User: A tryptophan sits in a loop beside a helix on my target, a D-serine dehydratase-like domain-containing protein from Chloroflexota. I have a 64-residue minibinder aimed at that site.

Target: MSLFDEIVQPTLLLDEAAARANIARAAGKAKRLGLRFRPHFKTHQSAEMGEWFRPEGVKAITASSLEMAEYFAAAGWKDITIAFPANVRQIPQMDALAERVSLGLLAESVETVEALEKGLQHGADLWIKVDVGGHRTGVDWTQVEQAAAVARAARAGRHLRLRGLLTHAGHTYAERGGAAVRQVYDESVARILSVRQALAGLGLGDLEISVGDTPSVSLVEDLGPVNEIRPGNFVLYDAMQLAQIEACRAEDVAAALACPVVALHPQRSEAVIYGGAIHLSKDTFQYGEARAFGLVCLPEGERWGAPLAGAYVRGLSQEHGILRMDAEDLSRLRVGDVVCILPAHSCLTVQVMRRYRTLDGRWVDTLNH

Starting binder: SMSAEKVIKYYKKIYESFAKLGKEKELKERLKDLKYFAKVYGKEFFEKEIKKAEKLLKEVEKKK

How do they meet?

Advisor: Every structure and binding effect here is a prediction, and none of these binders has been made or tested. The tryptophan is the target's W141, and the helix beside it carries D186, E187, A190, R191 and S194. Binder helix 1 lies along that helix using V7, Y10, Y11 and I14. Binder helix 2 contributes R30, D33, Y36, F37, V40 and Y41. The starting design is the baseline until another surpasses it.

User: What do the binder replacements Y11→E and Y41→S together do to binding?

Advisor: They are predicted to weaken it greatly. In the baseline, Y11 rests against the target's E187 and A190 and hydrogen-bonds to R191, while Y41 covers S194 and Q197. The new design has no reliable placement, so its contacts are unknown. Losing both rings and putting an acid near E187 are plausible causes.

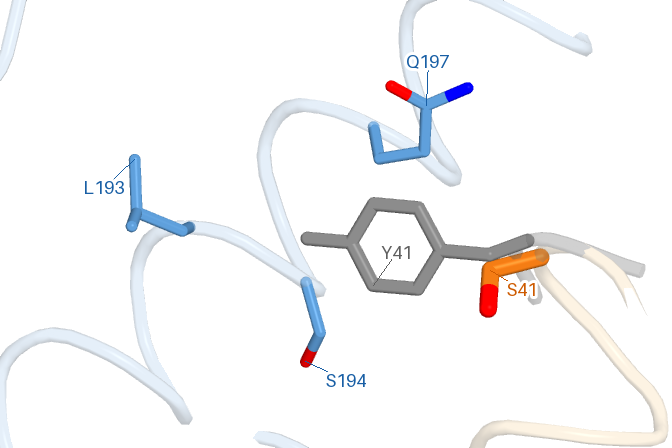
Y41→S, laid onto the baseline's pose near L193, S194 and Q197, with the old side chain gray, the new one orange and target residues blue. These views use one predicted model apiece and draw its polar contacts as dashes; the description keeps to bonds found in a majority of the models.

User: Does Y36→H improve binding, or is it a liability?

Advisor: It improves predicted binding, and this design becomes the baseline. On helix 2, H36 touches the target's W141 and T142, just as the tyrosine does. The smaller polar ring may fit this loop more comfortably, but the contacts don't explain the gain.

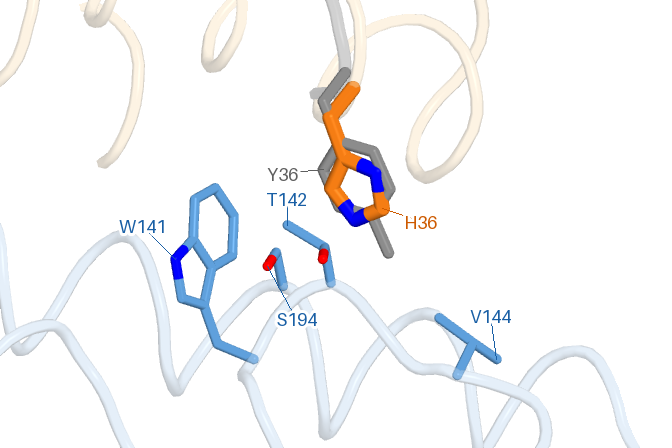
Y36→H beside target residues W141, T142, V144 and S194.

User: Quick q: do S3→D and V7→L make the binder bind the target better?

Advisor: No, it is predicted to bind far worse. Neither serine nor aspartate at position 3 holds a steady contact, and L7 meets the target's A190 as V7 does. However, binder Y10 loses V189 and A190, and Y11 loses its hydrogen bond to R191. The longer leucine may nudge helix 1 aside, though D3 could share the blame.

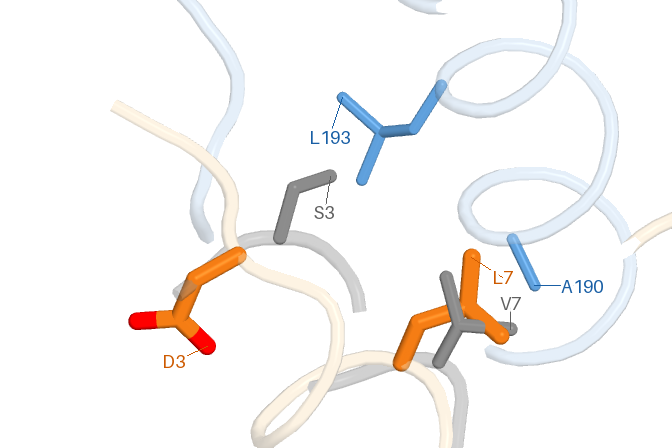
V7→L and S3→D with target residues A190 and L193.

User: Evaluate how I14→R with F18→L compares with the baseline.

Advisor: It probably matches the baseline, so neither replacement is kept. I14 lies against the target's Q183 and E187, whereas R14 forms a salt bridge with E187. F18 only grazes Q183, and L18 has no lasting contact. Elsewhere, binder Y41 gains a hydrogen bond to the S194 backbone and binder K6 leaves P225. The gains and losses may cancel.

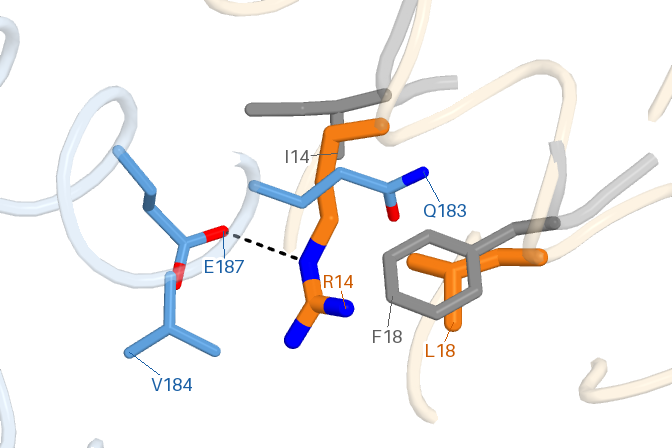
I14→R and F18→L near target residues Q183, V184 and E187.

User: Categorise Y11→W: affinity-enhancing, affinity-reducing or affinity-neutral.

Advisor: Affinity-reducing, by prediction. W11 still covers the target's E187 and A190, but it only leans on R191, where tyrosine makes a hydrogen bond. The bulkier ring, lacking a hydroxyl, seems less suited to a spot flanked by charges.

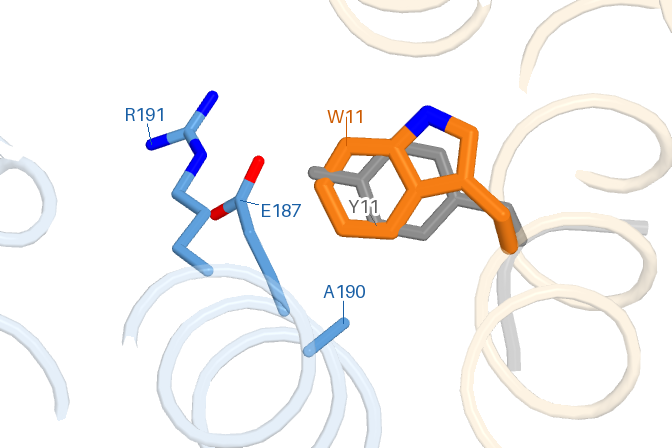
Y11→W among target residues E187, A190 and R191.

User: Which better describes the design with Y10→M and R30→Y: a stronger binder than the baseline, or a weaker one?

Advisor: A much weaker one, as modelled. M10 keeps the target's D186 and A190 but gives up V189. Y30 touches and hydrogen-bonds to E187, in place of arginine's salt bridge. Binder K6 also loses P225, and I14 loses E187. Removing the positive charge ends a likely repulsion from the target's R191, yet the pair fares badly.

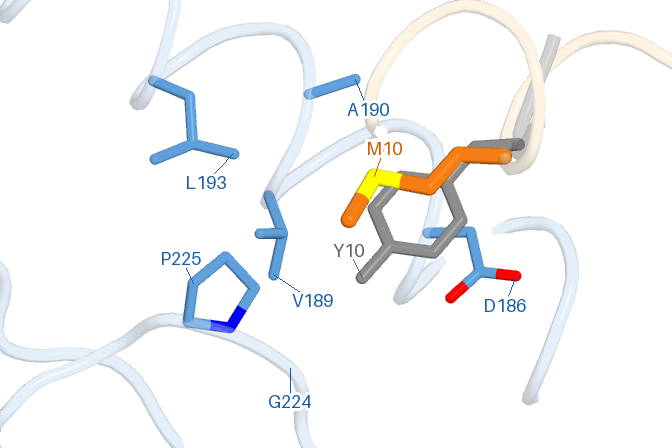
Y10→M with target residues including D186, V189 and A190.

User: What does Y10→F do to binding, again paired with R30→Y?

Advisor: The pair is expected to weaken it greatly. F10 retains only the target's D186, losing V189 and A190, and Y30 again trades the E187 salt bridge for a hydrogen bond. Y30 is a common suspect, but both designs also remove the hydroxyl at position 10.

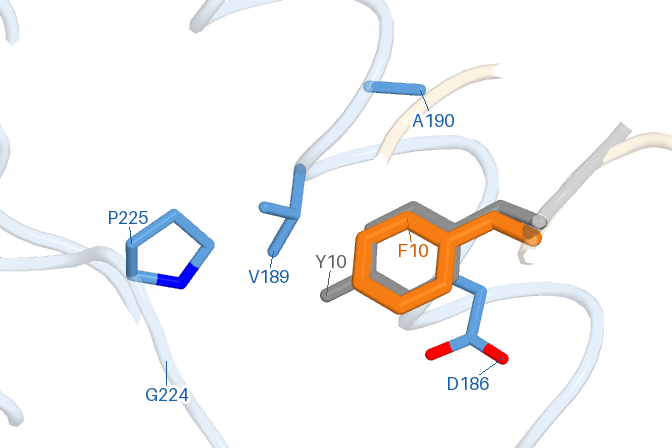
Y10→F near target residues D186, V189 and A190.

User: Is D33→E an improvement or a liability?

Advisor: It's a predicted liability. Like aspartate, E33 touches the target's W141, forms a salt bridge with R191 and sits near the like-charged E187. Binder V7 even gains L193. These contacts don't account for the decline, though a longer, more flexible side chain may cost more to hold in place.

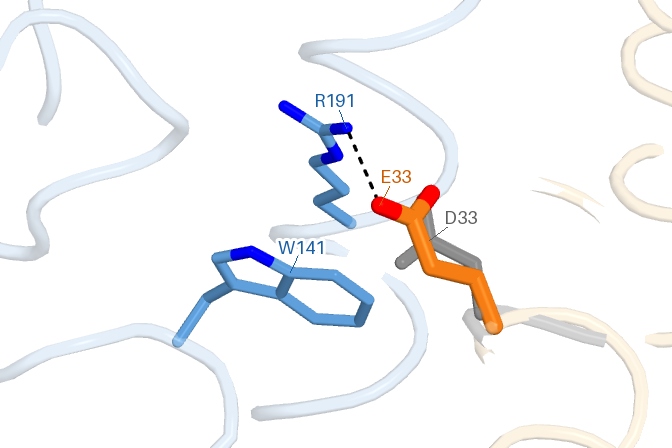
D33→E beside target residues W141 and R191.

User: Quick q: does the binder do better with Y11→F and F37→M?

Advisor: No, predicted binding falls sharply. F11 keeps the target's A190 but loses E187 and the hydrogen bond to R191. M37 reaches W141, A190 and S194, as F37 does. The missing hydroxyl is the more visible loss, but a flexible methionine may also fill the space beside W141 less well than a flat ring.

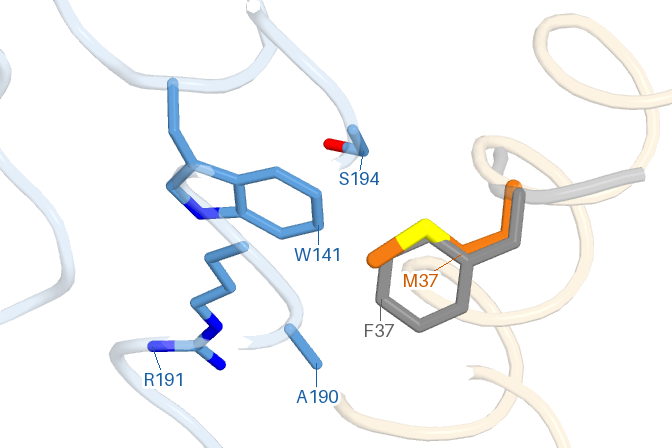
F37→M among target residues W141, A190, R191 and S194.

User: Evaluate V7→L with D33→N against the baseline.

Advisor: It probably underperforms by a wide margin. L7 still meets the target's A190 and N33 still meets W141, but the salt bridge from position 33 to R191 becomes a hydrogen bond. Binder E29 picks up a salt bridge to R191, and Y11 a hydrogen bond to E187. Meanwhile K6 loses P225, and Y10 loses V189 and A190, as in the earlier L7 design. Either the added bulk or the lost charge could be responsible.

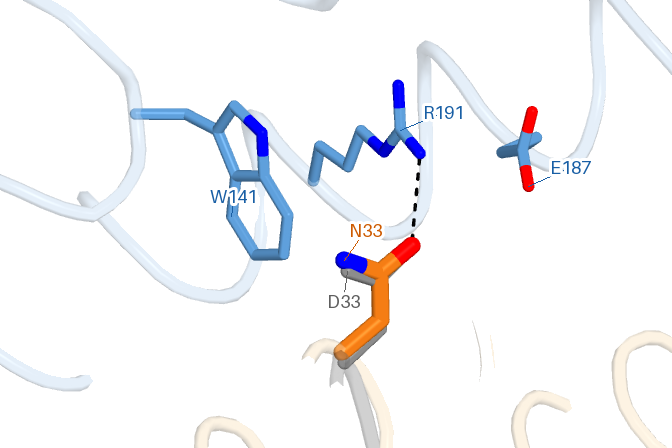
D33→N with target residues W141, E187 and R191.

User: How would you categorise K6→Y with Y41→F for affinity?

Advisor: Affinity-enhancing in the predictions, so both join H36 in the baseline. K6 touches only the target's P225. Y6 spreads across V189, L193, G224 and P225 and hydrogen-bonds to D186, a good use of a ring with a polar tip. F41 keeps S194 and Q197 and adds L193. Better coverage of this nonpolar patch probably helps, though the credit belongs to the pair. Binder Y10 loses V189 and A190 here too, so that loss need not be harmful.

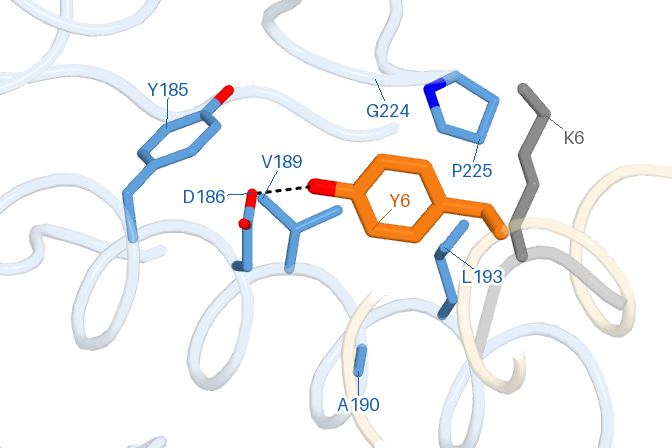
K6→Y with target residues including D186, V189, L193, G224 and P225.

User: Is the design with Y11→D and D33→F a stronger binder or a weaker one?

Advisor: A far weaker one, by prediction. In this baseline Y11 covers the target's E187 and A190, while D11 makes no stable contact. F33 lies against W141 and R191 but cannot form the salt bridge, and binder I14 loses E187. A short acid near E187 and a nonpolar ring against R191 both look like poor matches.

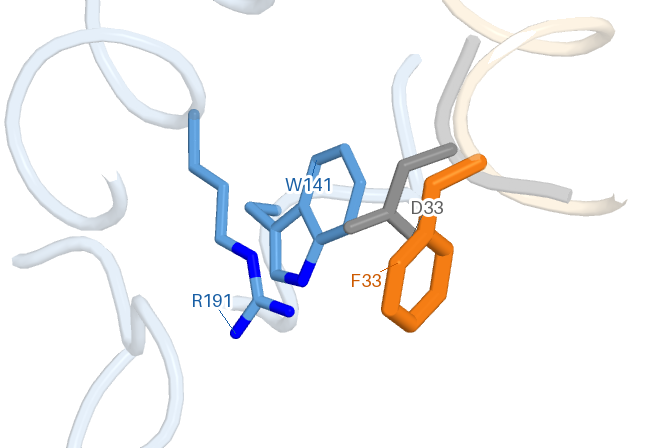
D33→F beside target residues W141 and R191.

User: What do Y6→K and D33→T do to binding?

Advisor: They weaken it greatly in the models. K6 keeps the target's P225 and forms a salt bridge with D222, but abandons D186, V189, L193 and G224. T33 retains W141 without reaching R191. Binder Y11 gains a hydrogen bond to E187, which apparently cannot offset the lost ring and the lost R191 pairing together.

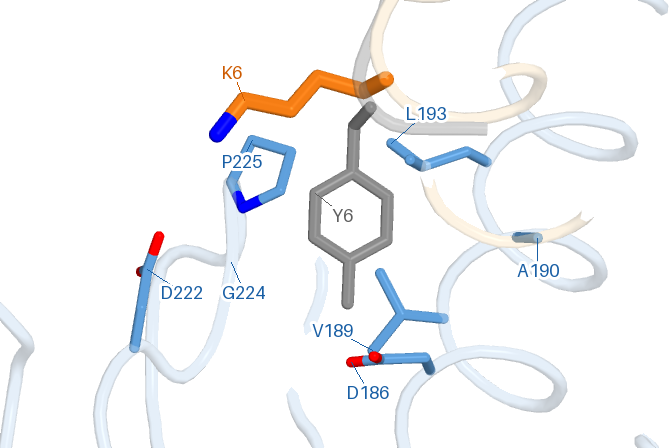
Y6→K near target residues including D186, L193, D222 and P225.

User: Does K13→R improve binding, or is it a liability?

Advisor: Neither; it's predicted to be neutral, and K13 stays. This helix 1 position has no steady contact with the target as lysine or arginine, and the charge is unchanged.

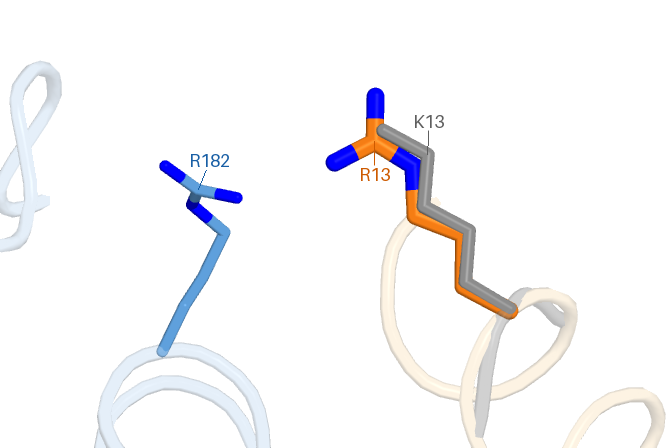
K13→R with target residue R182.

User: Quick q: do R30→N and V40→F give better binding?

Advisor: No, computed binding is far worse. N30 makes a hydrogen bond to the target's E187 instead of a salt bridge. F40 keeps A198 and reaches V144, but leaves S194 and Q197, which valine touches. The ring may be too large for valine's place, and the lost charge may matter as well.

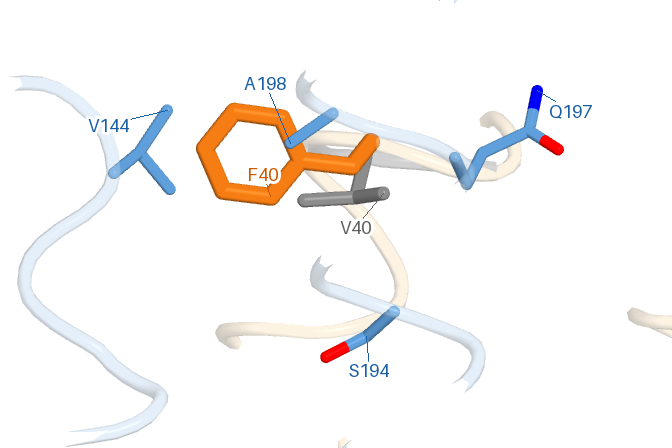
V40→F among target residues V144, S194, Q197 and A198.

User: Evaluate R30→K against the baseline.

Advisor: It probably matches the baseline, so R30 stays. K30 lies against the target's E187 and preserves the salt bridge, still close to the like-charged R191. Binder E29 also comes near E187, another like-charge pairing. The result suggests that positive charge matters more here than arginine's particular shape.

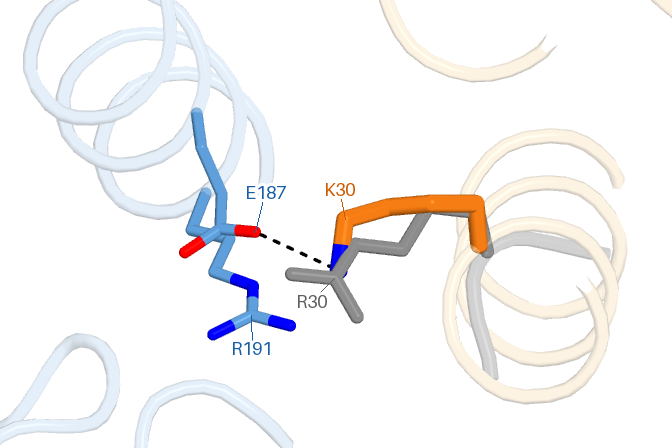
R30→K beside target residues E187 and R191.

User: Which design is best overall?

Advisor: The one carrying K6→Y, Y36→H and Y41→F. It has a confidently modelled interface and is predicted to bind far better than the start.

Final binder: SMSAEYVIKYYKKIYESFAKLGKEKELKERLKDLKHFAKVFGKEFFEKEIKKAEKLLKEVEKKK

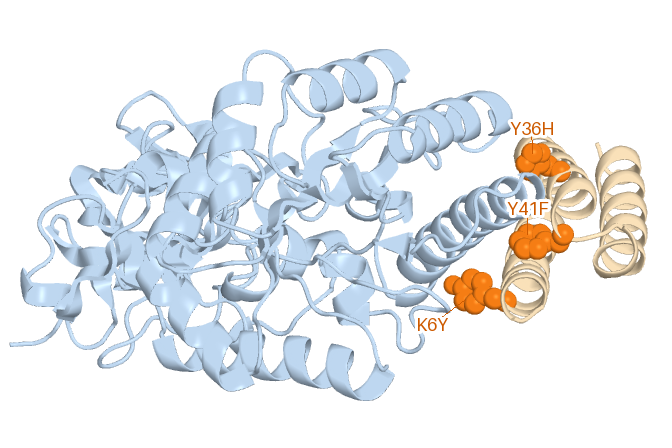
The final complex, with the target pale blue, the binder pale orange and the side chains that differ from the start as orange spheres.

User: What does this target want from a binder?

Advisor: The predictions favor rings over its nonpolar patches and opposite charges at E187 and R191. On binder helix 1, that means tyrosine at 6, spanning the target's V189, L193 and P225 and bonding to D186. Tyrosine also suits 10, where it touches D186 and bonds to D222 in the final design, and 11, over E187 and A190. A compact valine at 7 sits against A190.

On helix 2, they favor arginine or lysine at 30 for E187, aspartate at 33 for R191, and histidine at 36 beside W141. Phenylalanines at 37 and 41 and valine at 40 cover the surface from W141 to A198.

The clearest replacements to avoid are tryptophan at 11 and glutamate at 33, each of which lowers predicted binding alone. The predictions also disfavor acids at 11, neutral residues at 30 or 33, extra bulk at 7 or 40, and giving up Y10 or F37, though that evidence comes only from paired replacements.